Researcher: The target is a TusA-related sulfurtransferase from Bacillota, possibly just one domain of it, and the binder is a nanobody, numbered sequentially along its chain.

Target sequence: MKTVDCLGDMCPIPIIKTRKALKKTEPGETIKVITDHSCVLEAIKSNFKKCNITHEEVINGIWEISITKN

Starting nanobody: DVQLVESGGGLVQPGGSLRLSCAASGDTSGIRLNGWYRQAPGKQRELVATINHVGRTRYADSVKGRFTISRDNAKNTVYLQMNSLRPEDTAVYYCNALEIGEYSPPRLYWGQGTLVTVSS

Predicted structure:
């Protein structure tokens, strides 16, 4: 499972990194995106609507976004 | 593995200052985020400040303008400078570190805590 380190990245950089990682991802596989910027979750939901997206707050202010390619 | 050791806690009067240190040892190459948290008696642990691997900081509203997190990469040490201390800042302060690897789950390490008491 690939983890995409987006700590410190402002939009749109996390979207660019996520798209690159998804191109290398097999259908049914999950990648994880780690971010400390609150805009990233909504941006990922908007840009990758065809993927199954879940999230959790790993620790206050840090989100782990799980993206499963369909 | 990573070990974290806090130091610098103590008793201080309101309006005073303290500097906390969080020294890291072991393989720190995967550490992408360092943080300070605190827990007052009978309360939940709360965020105080974080600093990520590129130096971006984040603070709880209750400490903005009074506390500063910083990092010395040569010493593998993270600091919390606490100024204008108030009785409500009394707590056990914990540092942590978040390890992120490309093909492993994120891992969170905690220090043992250091007590800060702000009392007149």
């Amino acid at each position: 499972m690939k983890t995409v380190d987006c700590l410190g990245d402002m939009c749109p950089i996390p979207i660019i990194k996520t798209r690159k990682a998804l191109k290398k991802t097999e259908p049914g596989e999950t990648i994880k995106v780690i971010t400390d910027h609150s805009c990233v979750l909504e941006a990922i939901k908007s840009n990758f609507k065809k993927c199954n997206i879940t999230h959790e707050e790993v620790i206050n202010g840090i989100w782990e976004i799980s993206i499963t390619k369909n | 593995d990573v070990q974290l050791v806090e130091s610098g806690g103590g008793l201080v009067q309101p309006g005073g200052s303290l500097r906390l240190s969080c020294a890291a040892s072991g393989d720190t190459s995967g550490i992408r985020l360092n943080g300070w948290y605190r827990q007052a008696p009978g309360k939940q642990r709360e965020l105080v400040a974080t600093i990520n691997h590129v130096g971006r900081t984040r603070y709880a509203d209750s400490v903005k303008g009074r506390f500063t997190i910083s990092r010395d990469n040569a010493k593998n040490t993270v600091y919390l400078q606490m100024n204008s201390l108030r009785p409500e800042d009394t707590a056990v302060y914990y540092c942590n570190a978040l390890e992120i690897g490309e093909y492993s789950p994120p891992r969170l390490y905690w220090g043992q805590g250091t007590l800060v008491t702000v009392s007149s």

Where is the site?

Modeller: Mostly on strands and loops: the target's N-terminal stretch, the region around Ile34 and Asp36, and the segment from Val58 to Glu64. The structures are computed, and every verdict on binding is a prediction from a modelled interface, not a measurement.

Researcher: The first candidate has Pro106Val, in the binder's CDR3. Does it weaken or strengthen the grip?

Modeller: It is predicted to strengthen it. Proline only grazes the target's Ile34 and Glu64, whereas valine rests against Ile34. A branched hydrocarbon probably suits that nonpolar neighbour better. This candidate becomes the current lead.

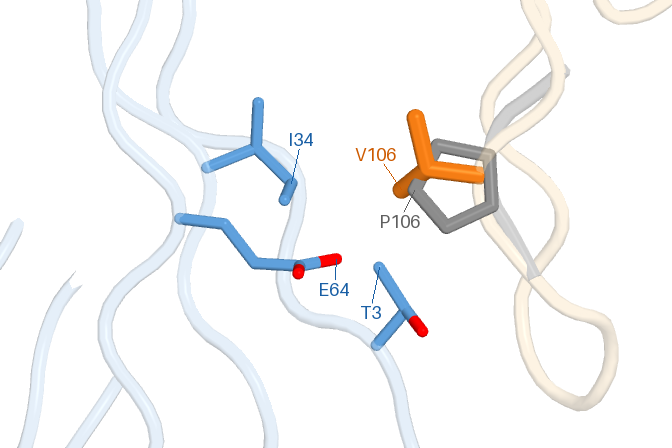
Pro106Val near target Thr3, Ile34 and Glu64, with the old side chain gray, the new one orange and target residues blue. Only one of the repeated predictions is pictured each time, with dashes for its possible hydrogen bonds; the discussion ignores those that don't recur across predictions.

Researcher: Does Gly101Arg, also in CDR3, reduce the hold?

Modeller: No, the predicted hold becomes firmer. Like glycine, arginine merely brushes target Thr3. Elsewhere, hydrogen bonds appear from binder Arg56 to target His37 and, through backbone, between binder Ser104 and Thr3. The benefit may be indirect, through the loop's shape. Arg101 joins the current lead.

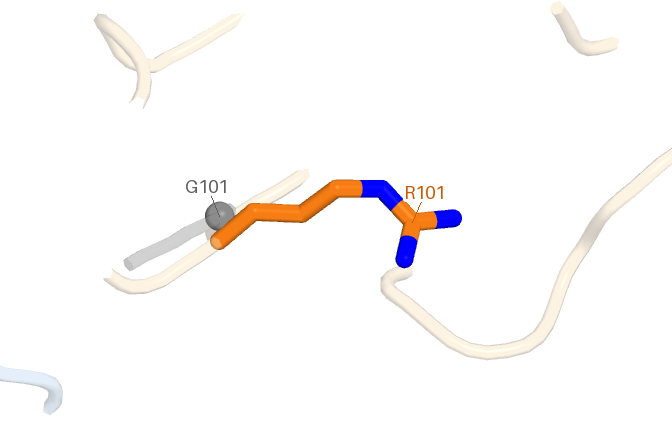
Gly101Arg, with no target residue close enough to be drawn.

Researcher: Does Asn96Leu, at the base of CDR3, compromise binding?

Modeller: No, it is expected to roughly match the current lead. Leucine leans on target Ile59, which asparagine hardly reaches. Binder Tyr37, Leu108 and Trp110 already contact Ile59, so more hydrocarbon may add little. Asn96 stays.

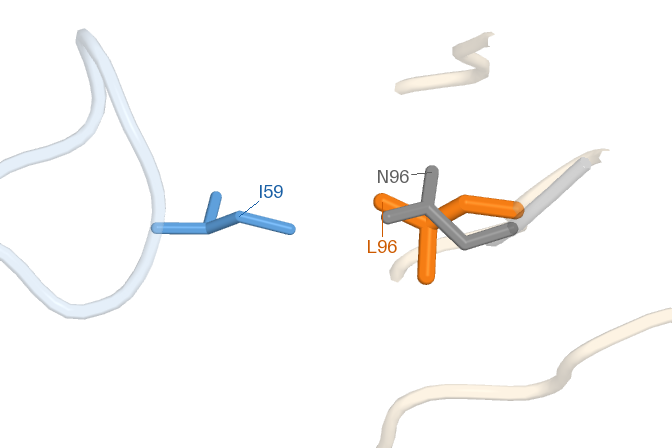
Asn96Leu beside target Ile59.

Researcher: How does Leu98Phe, in CDR3, compare?

Modeller: It probably underperforms the current lead. Leucine lightly touches target Val58 and Ile62, while the ring presses on both and on Ile59. Binder Tyr37 and Arg56 gain hydrogen bonds to the target's backbone, but binder Leu47, Asn52 and His53 lose their contacts with target Asn60, Asp36 and Leu7, respectively. The extra bulk may shift the whole nanobody. Leu98 stays.

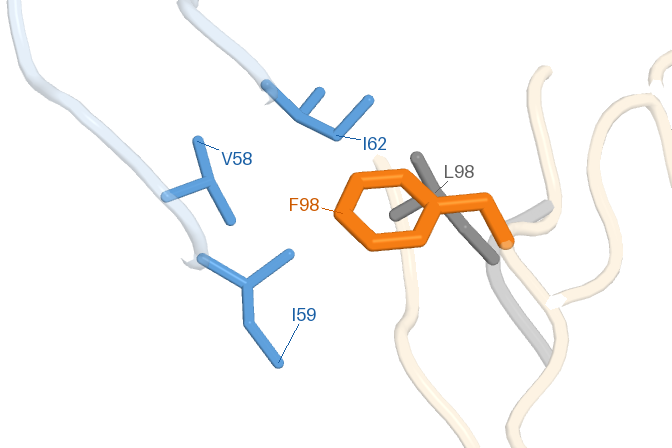
Leu98Phe with target Val58, Ile59 and Ile62.

Researcher: Which way does binding move with Leu108Lys, late in CDR3?

Modeller: Sharply downward, in the prediction. Lysine keeps leucine's contact with target Ile59, lies against Val58 and hydrogen-bonds to its backbone. Binder Leu98 also settles against target Ile62. Those gains probably cannot repay the cost of putting a charge on a nonpolar patch. Leu108 stays.

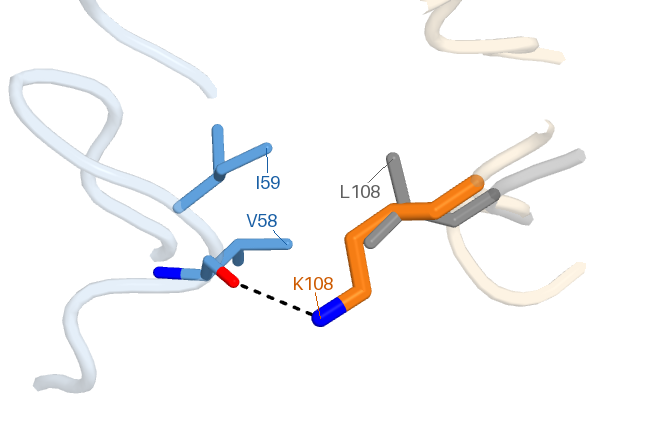
Leu108Lys beside target Val58 and Ile59.

Researcher: What does Leu33Thr, in CDR1, do to complex formation?

Modeller: It is predicted to disfavour it. Threonine contacts target Ile62 as leucine does, and binder Leu98 moves against Ile62 too. No contact is lost that would explain the drop. Leu33 stays.

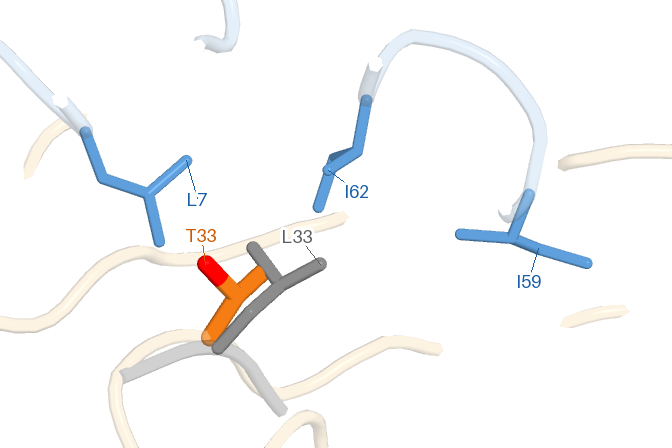
Leu33Thr near target Leu7, Ile59 and Ile62.

Researcher: Is the grip weaker or stronger with Arg56His, in CDR2?

Modeller: Neither, the modelled grip is essentially unchanged. Arginine's hydrogen bond to target His37 disappears and histidine only skims target Gly8, while binder Tyr37 gains contact with target Asn60. That hydrogen bond seems dispensable, though the current lead keeps Arg56.

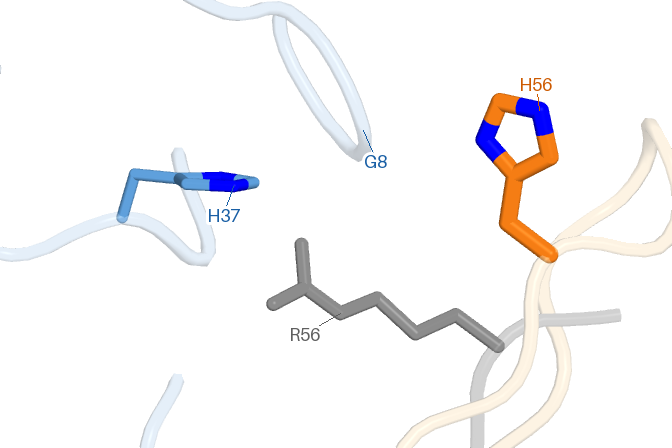
Arg56His near target Gly8 and His37.

Researcher: Does Arg101Pro loosen the hold?

Modeller: Yes, the predicted hold is reduced. Both residues just graze target Thr3, but with proline, binder Asn52 loses its hydrogen bond to target Asp36 and binder His53 leaves target Leu7. A change in CDR3 seems to carry over to CDR2. Proline is dropped.

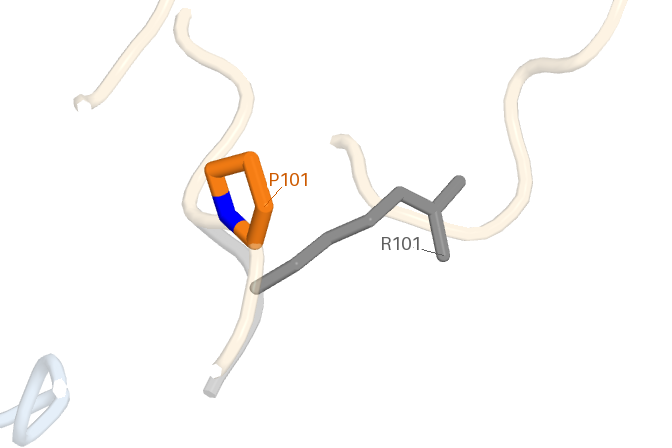
Arg101Pro, with no target residue near enough to appear.

Researcher: Does Arg101Thr compromise binding?

Modeller: Yes, it is predicted to. The faint contact with target Thr3 persists, but binder Ser104's backbone hydrogen bond to Thr3 goes. Again the effect looks indirect, and the current lead is unchanged.

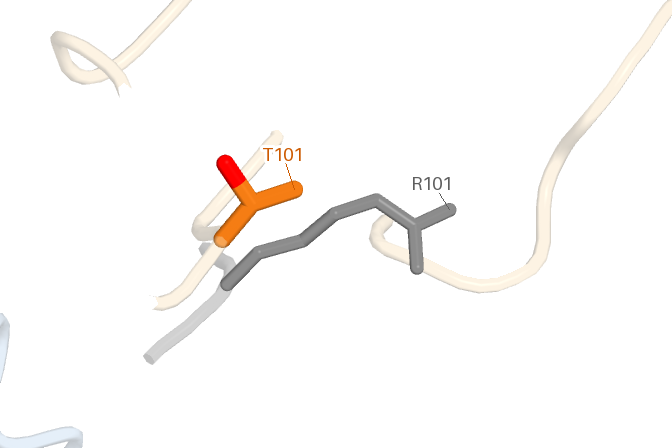
Arg101Thr, shown without target residues because none lies close enough.

Researcher: How does Leu108Tyr measure up?

Modeller: It probably falls short of the current lead. Tyrosine retains target Ile59, reaches Val58 and hydrogen-bonds to Glu64. Binder Tyr37 and Leu98 also gain contacts, although binder Asn52 loses its bond to target Asp36. Together with lysine, this suggests that a compact nonpolar side chain fits best, so leucine remains.

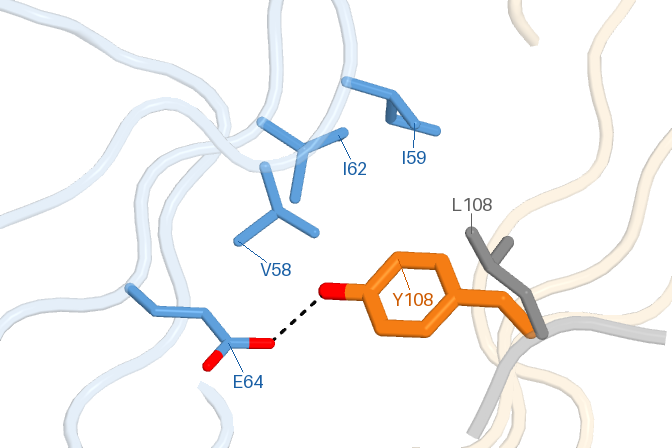
Leu108Tyr among target Val58, Ile59, Ile62 and Glu64.

Researcher: In which direction does Tyr103Ile, in CDR3, move binding?

Modeller: Downward, as computed. Tyrosine lies against target Lys2, whereas isoleucine gives that up and scarcely reaches target Met1. A ring may cover lysine's long side chain better. Tyr103 stays.

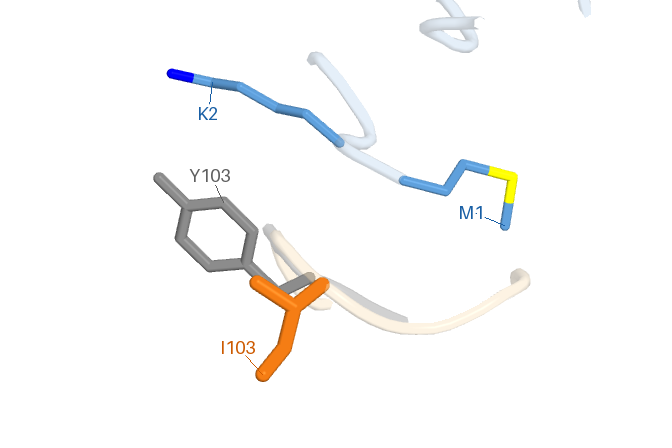
Tyr103Ile near target Met1 and Lys2.

Researcher: How does Arg101Tyr affect complex formation?

Modeller: It is predicted to disfavour it. Tyrosine, like arginine, only brushes target Thr3, and binder Asn52 and His53 lose target Asp36 and Leu7, as with proline. Direct contacts don't explain why arginine does better, but it stays.

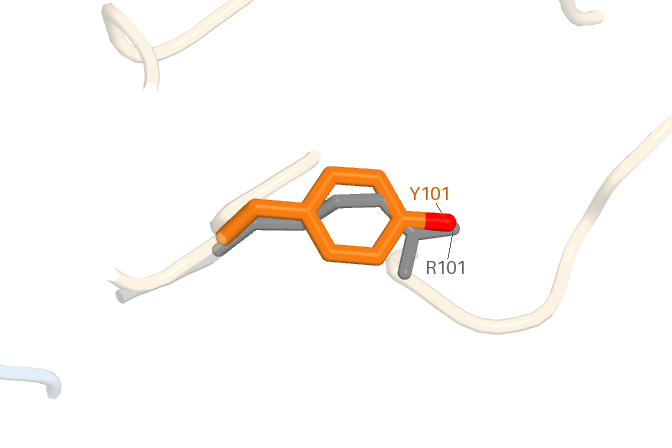
Arg101Tyr, with no target residue close enough to be drawn.

Researcher: Does Glu102Tyr, next door in CDR3, weaken or strengthen the grip?

Modeller: It strengthens the modelled grip. Glutamate's salt bridge with target Lys2 is lost, but tyrosine still rests on Lys2 and keeps the backbone-to-backbone hydrogen bond with target Thr3. Binder Tyr103 lets go of Lys2. An exposed salt bridge is often worth little in water, and a ring along the lysine may be worth more. Tyr102 enters the current lead.

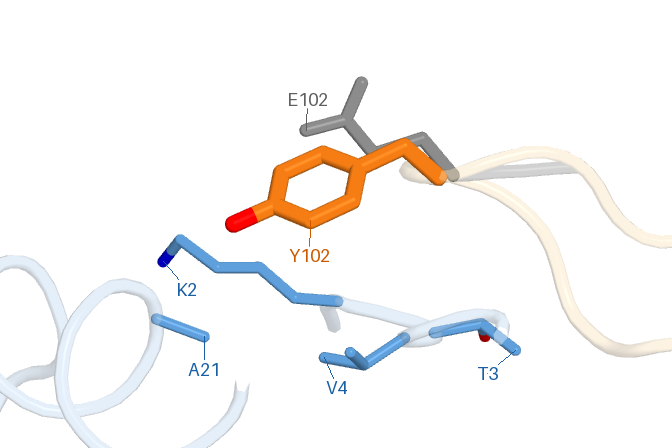
Glu102Tyr with target Lys2, Thr3, Val4 and Ala21.

Researcher: Does Tyr102Asp reduce the hold?

Modeller: Yes, greatly, in the prediction. Aspartate forms a salt bridge with target Lys2, but the backbone hydrogen bonds from binder positions 102 and 104 to target Thr3 vanish. Binder Tyr103 pairs with target Met1, binder Ile100 shifts from target Asp5 to Thr3, and binder Arg32 no longer lies against Asp5. The loop seems to slip along the strand. Tyr102 stays.

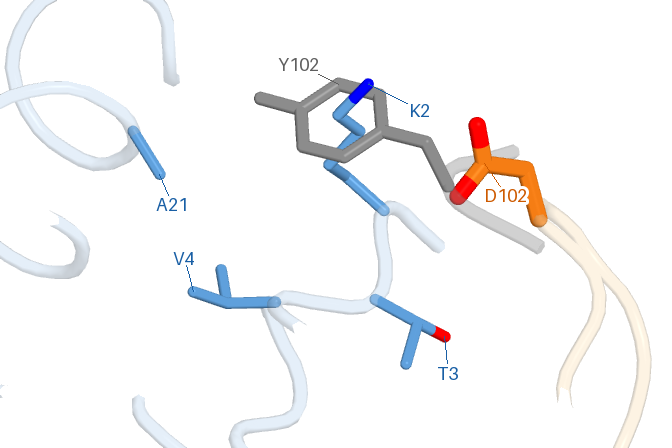
Tyr102Asp with target Lys2, Thr3, Val4 and Ala21.

Researcher: Does Tyr102Gln compromise binding?

Modeller: Yes, the predicted loss is large. Glutamine keeps both the contact with target Lys2 and the backbone bond to Thr3, and binder Tyr103 returns to Lys2. With those contacts intact, the ring itself appears to matter, so it remains.

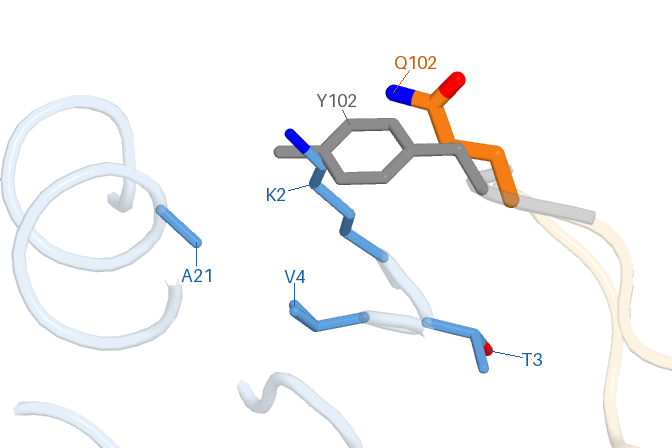
Tyr102Gln with target Lys2, Thr3, Val4 and Ala21.

Researcher: How does Leu33Glu compare with the current lead?

Modeller: It probably matches it. Glutamate leaves target Ile62 and sits near the like-charged target Asp36, which sounds unfavourable. However, binder Leu98 takes up Ile62 and binder Arg58 hydrogen-bonds to the backbone of target Asn60, perhaps compensating. Leu33 stays.

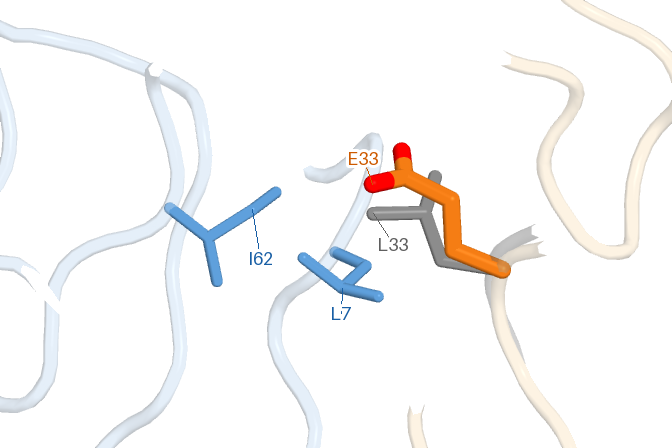
Leu33Glu near target Leu7 and Ile62.

Researcher: Which way does binding go with Leu98Thr?

Modeller: Steeply downward, according to the prediction. Leucine lightly touches target Leu7, Ile34, Val58 and Ile62. With threonine, the modelled complex is too uncertain for contacts to be read. Since phenylalanine also fares worse, this nonpolar spot may need leucine's size and character, and leucine is kept.

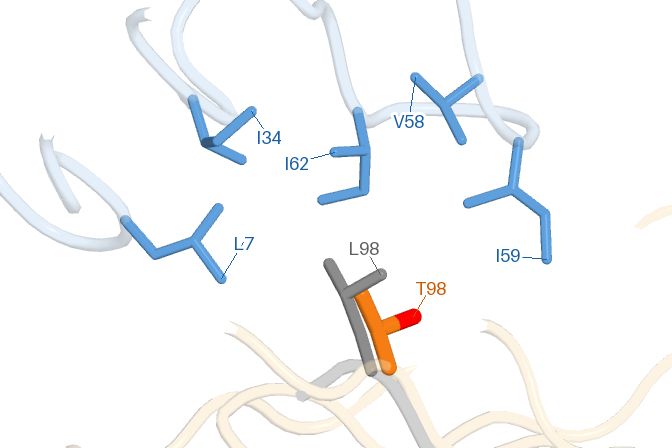
Leu98Thr with target Leu7, Ile34, Val58, Ile59 and Ile62.

Researcher: What does Arg58Thr, in CDR2, do to complex formation?

Modeller: It is predicted to leave it about the same. In the current lead, arginine lies against target Asp36 and hydrogen-bonds to its backbone, while threonine makes no consistent contact. Those interactions seem to contribute little. Arg58 stays.

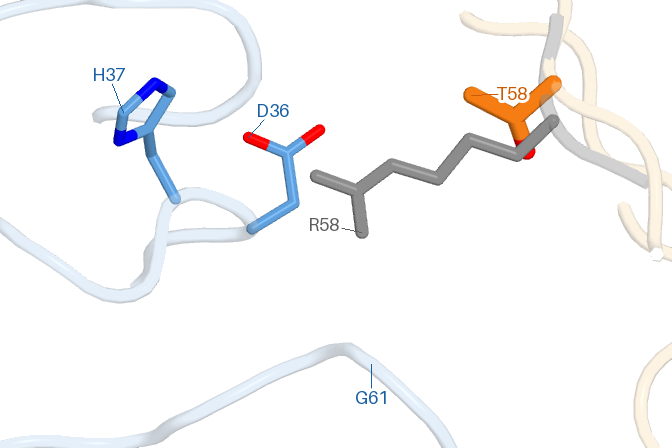
Arg58Thr near target Asp36, His37 and Gly61.

Researcher: Which design is best overall?

Modeller: The one combining Pro106Val, Gly101Arg and Glu102Tyr. It is predicted to bind far better than the start, with moderate confidence in its interface.

Final sequence: DVQLVESGGGLVQPGGSLRLSCAASGDTSGIRLNGWYRQAPGKQRELVATINHVGRTRYADSVKGRFTISRDNAKNTVYLQMNSLRPEDTAVYYCNALEIRYYSPVRLYWGQGTLVTVSS

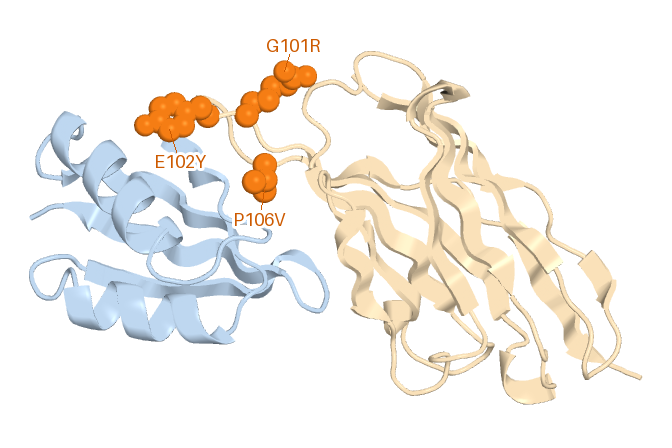
The final complex, target pale blue and binder pale orange, with side chains that differ from the start as orange spheres.

Researcher: So what does this target want from a binder?

Modeller: The predictions favour a CDR3 that runs along the target's N-terminal strand, with backbone hydrogen bonds from binder positions 102 and 104 to Thr3 and an aromatic ring at 102 against Lys2. They prefer arginine at 101, apparently indirectly, and tyrosine over isoleucine at 103.

They also favour nonpolar cover: binder Val106 and Ile100 on target Ile34, binder Leu108, Tyr37 and Trp110 on target Ile59, and a fitting leucine at 98. Binder Arg32 keeps its salt bridge with target Asp5, though no substitution tests its worth. Binder positions 56, 58 and 96 tolerate the changes tried.

The predictions argue against lysine or tyrosine at 108, phenylalanine or threonine at 98, threonine at 33, and trading the ring at 102 for an acid or amide. Extra contacts alone are no guarantee of better predicted binding.